# Minibinder variants against an FHA domain-containing protein

The target is an FHA domain-containing protein from Actinomycetes.

Target sequence: MSENDTFDPTSTSLFGTGIHPQAEPEEAPAGPYQLGGDNAAAVAALPAGSALLIVRKGPNVGARFLLDTASTSAGRHVSADIFLDDVTVSRRHAEFVQTSTGGFMVRDAGSLNGTYVNRERVEQIDLHDGDEVQIGKYRMSYHPSQKALQ

Starting binder: SLIKIIKNQKYAGPVFGELYYVALIVPKEEYEKYLDYILYLIRQIDSEKDLDKIFGLVLYFKYEKRDSEFAIKFLEKLQDEAMKRLKEVSQ

Folding the sequences together gives this model.
Amino acid sequence: MSENDTFDPTSTSLFGTGIHPQAEPEEAPAGPYQLGGDNAAAVAALPAGSALLIVRKGPNVGARFLLDTASTSAGRHVSADIFLDDVTVSRRHAEFVQTSTGGFMVRDAGSLNGTYVNRERVEQIDLHDGDEVQIGKYRMSYHPSQKALQ
Amino acid sequence: SLIKIIKNQKYAGPVFGELYYVALIVPKEEYEKYLDYILYLIRQIDSEKDLDKIFGLVLYFKYEKRDSEFAIKFLEKLQDEAMKRLKEVSQ
């Protein structure tokens, strides 16, 4: 022990911040994040087959990233489609890939720190409305368009 | 015990700072003792906020020590335990 004699962090923090990081395999109940105000309007306006990621914690809280192509890269490299400028994010960290059902999956691209969905480390997983995606210290919520594919 | 006393203190950040500092300074030969101790401390934390801080610090150190296979293996164990504990306190 060091001479400072300060140890283990305190346990005085509150639990139950309203976050429920669960992977929702087949029934898509709401994830931990609910939409309000301008975010709800933005999601309502999404074309079919598109989605938003909204940064909830980490740098640049409130930033929105549109998912509307077959593949959207995320990483610390400036050429990433979703540029996450933090050393906890790998240069090529993850990809968001359109599925045949009009939603998206996330796939880890061999990152140093891993990709988490609802606090489960994943290599790839289909995303559902309200899911939490964590890439480095960025925690983002996933919100697909509610419009049916034609 | 001393761990129980520390757990009840309101200054989580400085306590983690000291544990982090010790983990960086301790010789490799002694890492196994400190690994078990740090894993035990993580398991005792009930604060989601404090566990988020620990998780973020571990990720930062994996970047800092990315060229050391030994350090990465050590930090992977802390990362896994911190996330496992985060899930437990969130349920």

All structures and binding outcomes here are computational estimates, and none has been measured.

Round 1. The change Y60E, in helix 3 of the starting binder, improves predicted binding. The tyrosine lies against target V87, whereas the glutamate rests on target K137 and forms a salt bridge with it, and the binder shifts position. Pairing with this loop lysine is probably worth more than the ring's nonpolar contact. Y60E is carried forward in the best design so far.

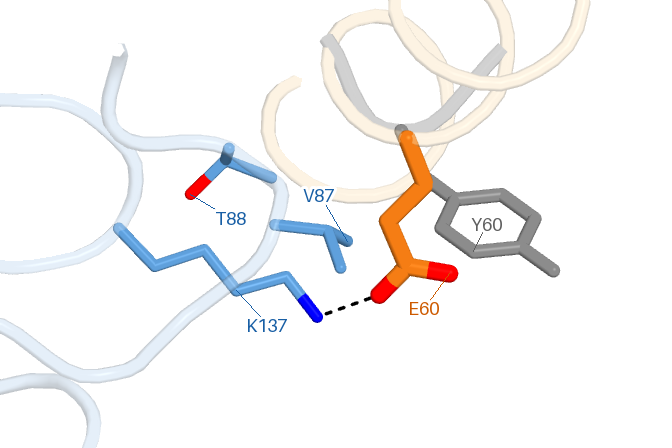
Y60E with target V87, T88 and K137, showing the old side chain in gray, the new one in orange and target residues in blue. Throughout, dashed lines are the polar contacts of just the one model drawn; the text counts only contacts that most of the models share.

Round 2. With E76Y in helix 4, predicted binding is weaker than for the best design so far. The glutamate only grazes target L112 and R121, and the tyrosine grazes R121 alone as the binder moves. The bulky ring may be awkward to accommodate, but such faint contacts do not settle the cause. The binder keeps E76.

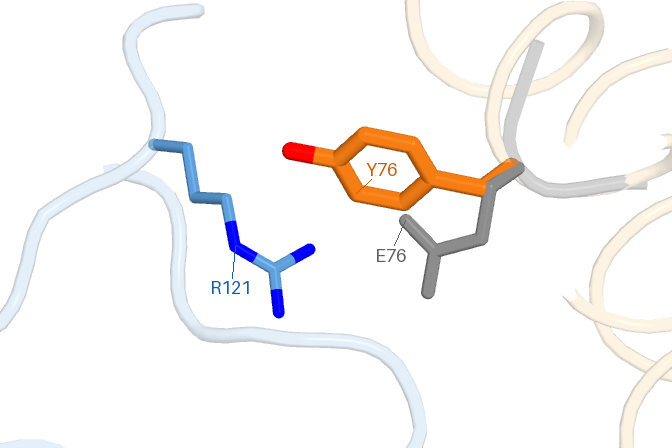
E76Y near target R121, with the old binder laid onto the new pose.

Round 3. R66K, in a binder loop, leaves predicted binding essentially unchanged. Although the pose moves, arginine and lysine both just brush target L112. The swap preserves a positive charge at the edge of the interface, which may be why it matters so little. It is not kept.

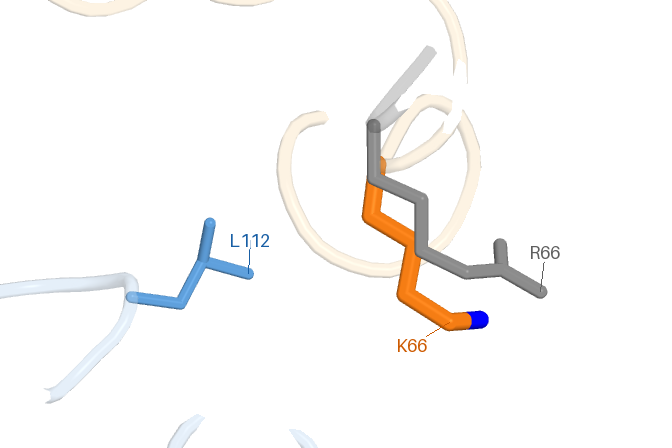
R66K beside target L112, with the old binder superimposed on the new pose.

Round 4. Combining L59H in helix 3 with L86Y in helix 4 gives a far poorer predicted binder, which cannot be placed reliably on the target. Beforehand, binder L59 nestles against target loop residues T88, N113 and G136, while binder L86 hardly reaches target R119. A polar ring in the snug leucine site is the likelier problem, though neither change is tested alone. Both are dropped.

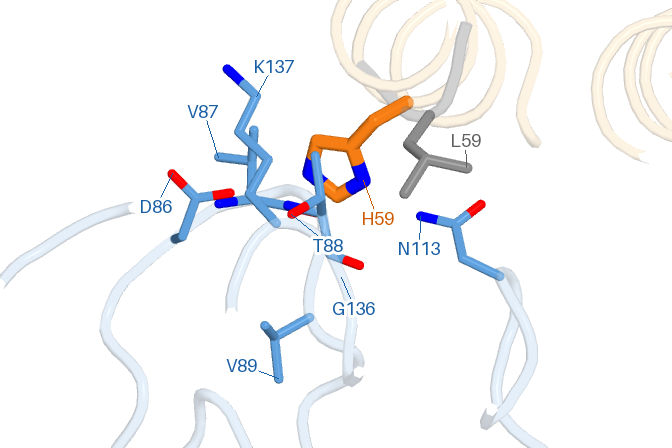
L59H laid onto the earlier pose, among target residues including T88, N113 and G136.

Round 5. D52Y in helix 3 and K87R in helix 4 are together computed to be about neutral. Binder D52 forms salt bridges with target strand residues K57 and R139; in a shifted pose, the tyrosine instead packs against and hydrogen-bonds to target R119 and R139. Binder R87 retains the lysine's contact with target R119 and salt bridge to E120, adding packing on E120 and a hydrogen bond to the R119 backbone. The new interactions may offset the lost charge pairs. Neither change is adopted.

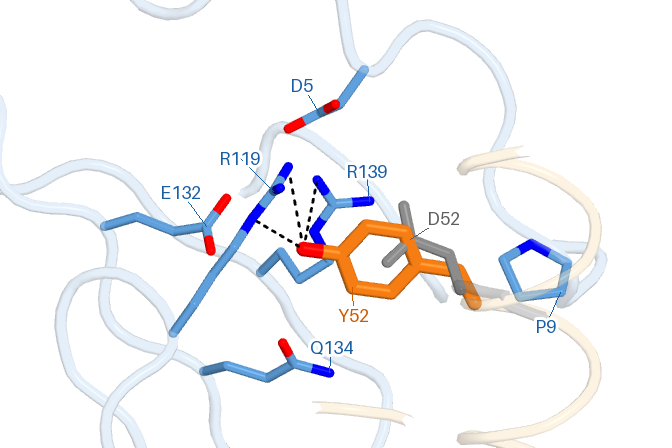
D52Y with target residues including R119 and R139, the old binder laid onto the new pose.

Round 6. Pairing D52P in helix 3 with S90A in helix 4 sharply reduces predicted binding, and no dependable bound arrangement emerges. Proline cannot make the aspartate's salt bridges to target K57 and R139, and it tends to disrupt helices. That seems more damaging than shortening binder S90, which only skims target A30 and R119, but the effects are not separated. The pair is discarded.

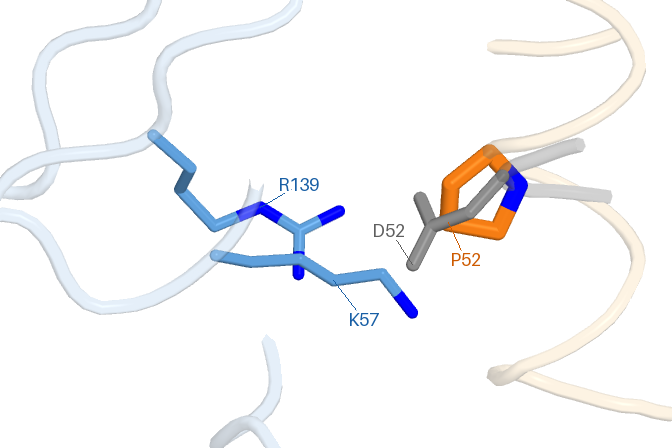
D52P near target K57 and R139, with the variant laid onto the earlier pose.

Round 7. F55S in helix 3 with K87M in helix 4 is computed to be strongly unfavorable, leaving the binder's position uncertain. In the best design so far, F55 lies against target Y116, and binder K87 leans on target R119 while pairing with E120. Serine lacks the aromatic surface and methionine lacks the charge, so either loss could contribute. Neither change stays.

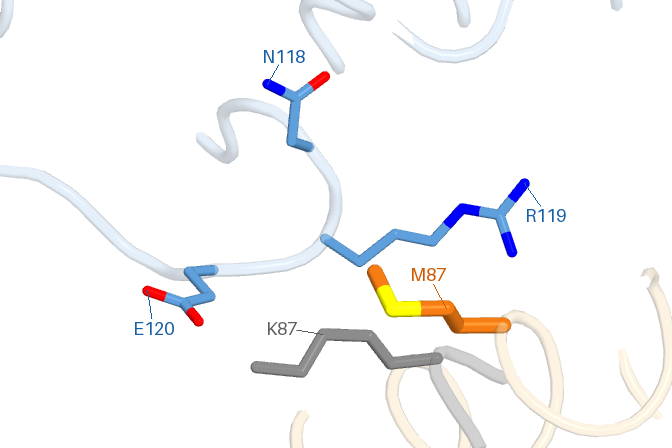
K87M with target N118, R119 and E120.

Round 8. When G56D and L59Y are made together in helix 3, predicted binding is much weaker, with no trustworthy model of the complex. Binder G56 lightly touches target T88 and K137, and binder L59 fits against target T88, N113 and G136. Both replacements add bulk and polarity where the helix meets these loops, so crowding is plausible, though it cannot be assigned to either. Both are set aside.

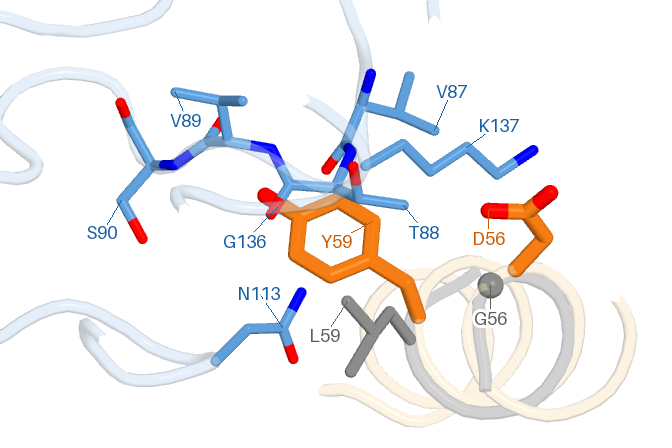
L59Y and G56D laid onto the earlier pose, with target residues including T88, N113, G136 and K137.

Round 9. K62M in helix 3 plus E76V in helix 4 makes a much poorer predicted binder. Binder K62, despite lying near the like-charged target R121, packs against target L112 and hydrogen-bonds to its backbone and to N113. Methionine touches L112 and N113 but makes no such bonds. Binder V76, like the glutamate before it, only brushes target R121. Packing gained elsewhere (binder F55, L59 and R66 on target Q134, K137 and L112, respectively) does not compensate. The lost hydrogen bonds are a likely cause, although K62M is not isolated, and both changes are dropped.

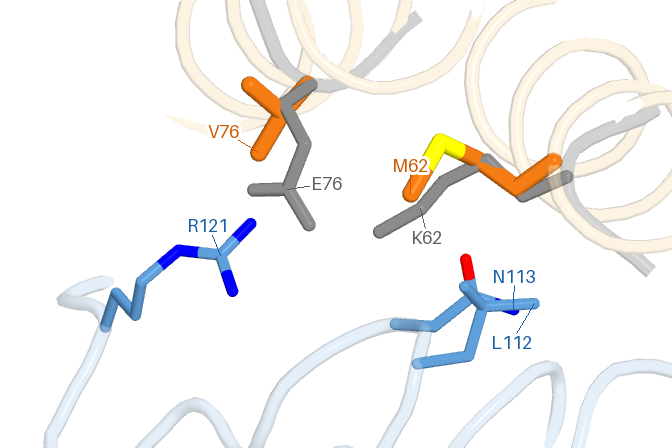
K62M and E76V with target L112, N113 and R121, the old binder laid onto the new pose.

Round 10. After E76I in helix 4, predicted binding is about the same. The binder shifts, and the glutamate's faint contacts with target L112 and R121 give way to no lasting contact. The charge therefore seems dispensable in this design, suggesting that the cost of E76Y has more to do with the tyrosine itself. The binder retains E76.

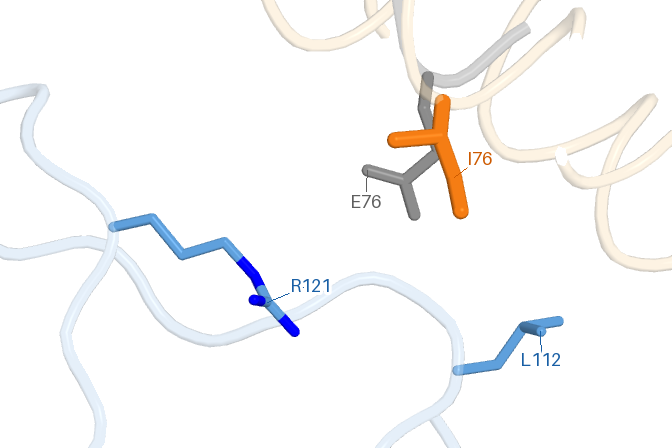
E76I with target L112 and R121.

Round 11. On its own, F55G in helix 3 greatly reduces predicted binding, and the variant has no reliable placement. Glycine removes the ring that rests on target Y116 and also makes a helix more flexible. Binder F55 thus appears important, through packing, helix stability or both, and it is retained.

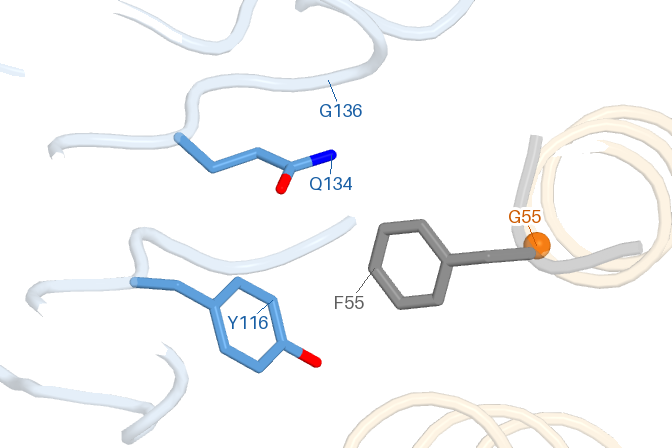
F55G laid onto the earlier pose, beside target Y116, Q134 and G136.

Round 12. The helix 4 change I72F has no clear effect on predicted binding. Phenylalanine settles against target L112, which the isoleucine scarcely reaches, but binder K62 loses its packing on that same leucine. One contact seems simply to replace another, and the best design so far stands.

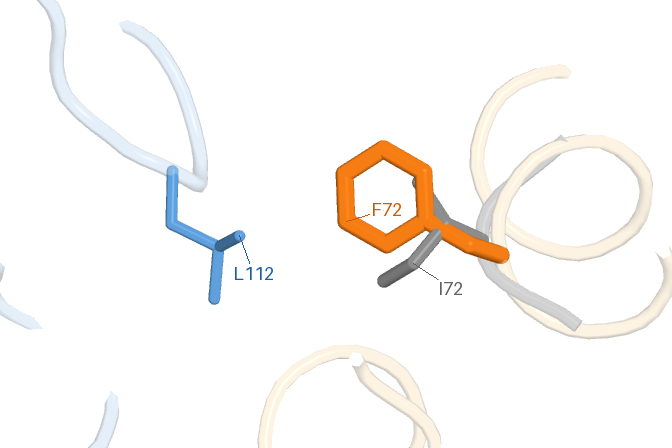
I72F beside target L112.

Round 13. Y63L in helix 3 is computed to be unfavorable. Tyrosine sits against target V87, while leucine contacts both V87 and L112 of the target in an altered pose. The contacts alone do not explain the loss, though the broad ring may seat the helix better than a branched side chain does. The binder keeps Y63.

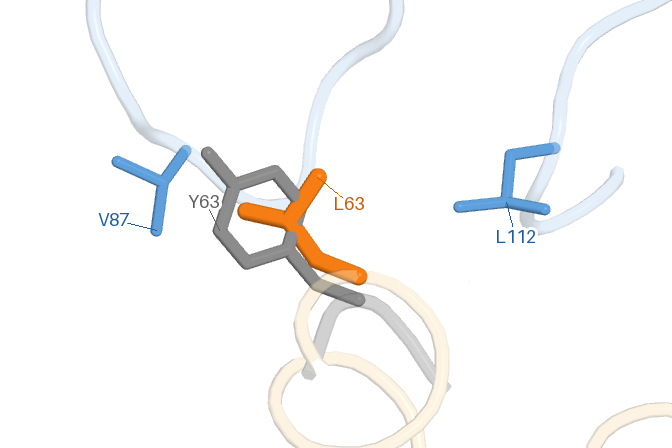
Y63L with target V87 and L112, the old binder superimposed on the new pose.

Round 14. With F55Q in helix 3, predicted binding is far weaker. Packing against target Y116 is replaced by a hydrogen bond to target Q134, and the binder moves. Because glutamine suits helices well, this result and F55G together point to the missing aromatic contact as the main cost. The change is not kept.

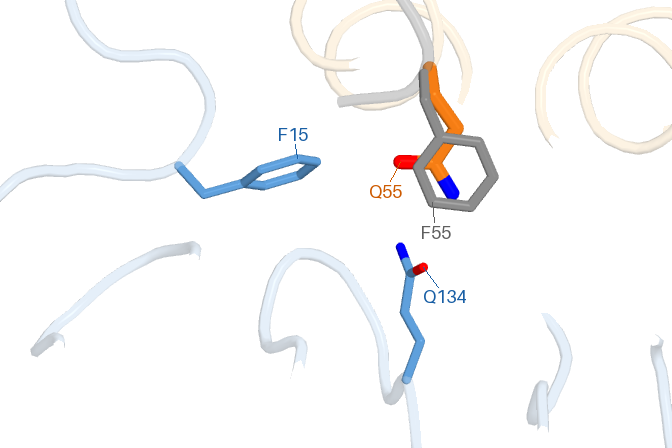
F55Q with target F15 and Q134, the old binder laid onto the new pose.

Round 15. Making E48D and Y63L together in helix 3 reduces predicted binding by a large margin. Binder E48 forms a salt bridge with target R119, whereas the aspartate holds no consistent contact in the shifted pose. Binder L63 again adds target L112 to the tyrosine's contact with V87. Since Y63L alone costs less, E48D probably adds to the loss, its side chain perhaps too short to reach the arginine. Neither is carried forward.

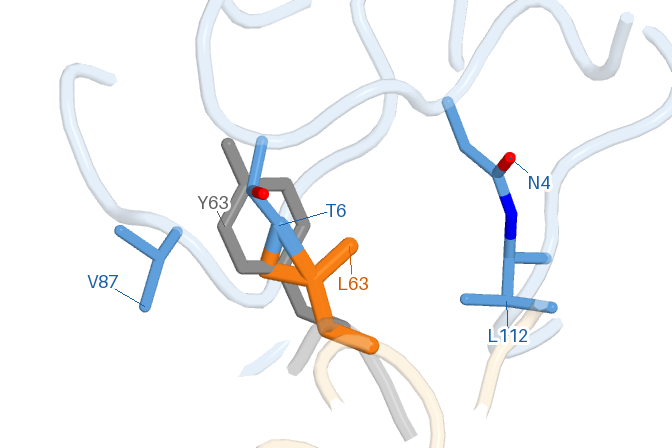
Y63L with target N4, T6, V87 and L112, the old binder laid onto the new pose.

Round 16. G56I in helix 3 yields a better predicted binder. Where glycine makes only glancing contact with target T88 and K137, isoleucine packs against K137. The pose adjusts, and binder E60 gains packing on target T88. A nonpolar side chain plausibly fills space along the lysine's hydrocarbon stem, and replacing glycine may also steady the helix. G56I joins Y60E in the best design so far.

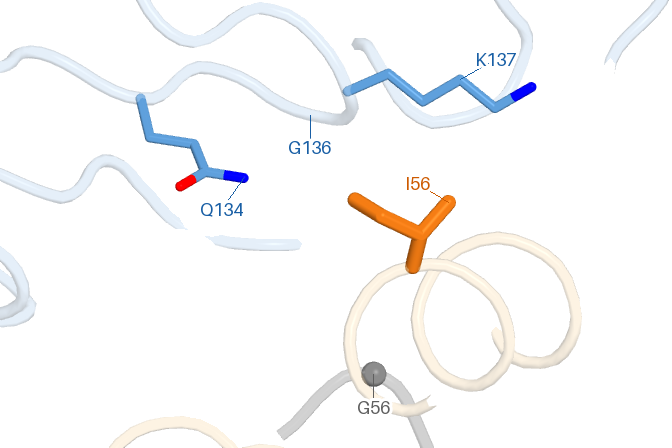
G56I with target Q134, G136 and K137.

Round 17. With P14E in helix 1 and D50Y in helix 3, predicted binding is stronger. Neither position has a persistent target contact before or after, and binder E60 loses its packing on target T88 as the pose shifts, so the contacts do not account for the gain. Removing a helical proline might help indirectly, but neither change can be credited alone. Both are kept.

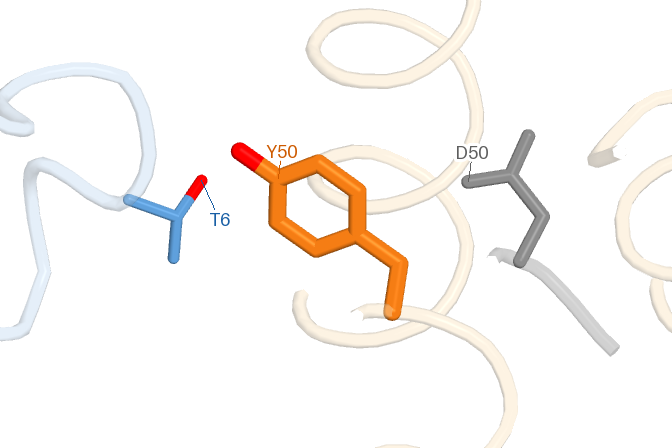
D50Y with target T6.

The best design overall carries P14E, D50Y, G56I and Y60E. It is a far better predicted binder than the starting design, and its interface is modelled with confidence.

Final binder: SLIKIIKNQKYAGEVFGELYYVALIVPKEEYEKYLDYILYLIRQIDSEKYLDKIFILVLEFKYEKRDSEFAIKFLEKLQDEAMKRLKEVSQ

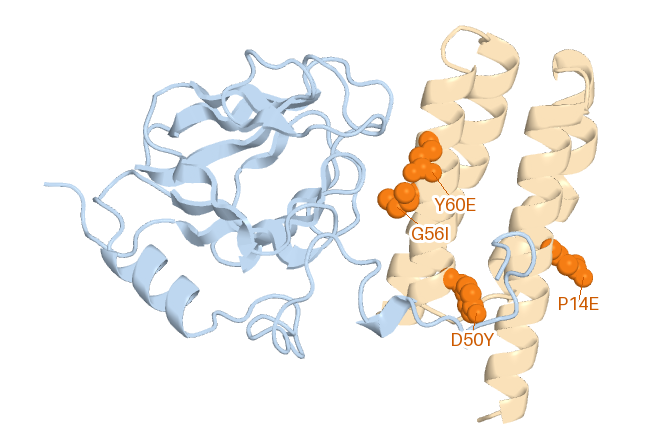
The whole final complex, with the target in pale blue, the binder in pale orange and side chains that differ from the start as orange spheres.

The predictions favor an interface carried by binder helices 3 and 4, with nonpolar packing along helix 3. That means an aromatic ring at binder position 55 against target Y116, isoleucine at 56 against target K137, leucine at 59 against target T88, N113 and G136, and tyrosine over leucine at 63 against target V87.

Around this patch they favor charged partners: binder E60 for target K137, the long side chain of binder E48 for target R119, and probably binder K62 for the backbone of target L112. Binder D52 pairs with target K57 and R139, although tyrosine is tolerated there alongside K87R. On helix 4 of the final model, Q79 hydrogen-bonds to target N113 and Y116, binder M83 packs against target Y116 and R119, binder L86 and S90 engage target R119, and binder K87 pairs with target E120. None of these helix 4 contacts is tested alone, nor is that of binder F16 with target T6.

Binder positions 66, 72 and 76 accept lysine, phenylalanine and isoleucine, respectively, without predicted gain. The predictions argue against a small or polar residue at 55 and tyrosine at 76. On the less direct evidence of paired changes, they also discourage aspartate at 48, proline at 52, polar rings at 59 and giving up the hydrogen-bond donor at 62.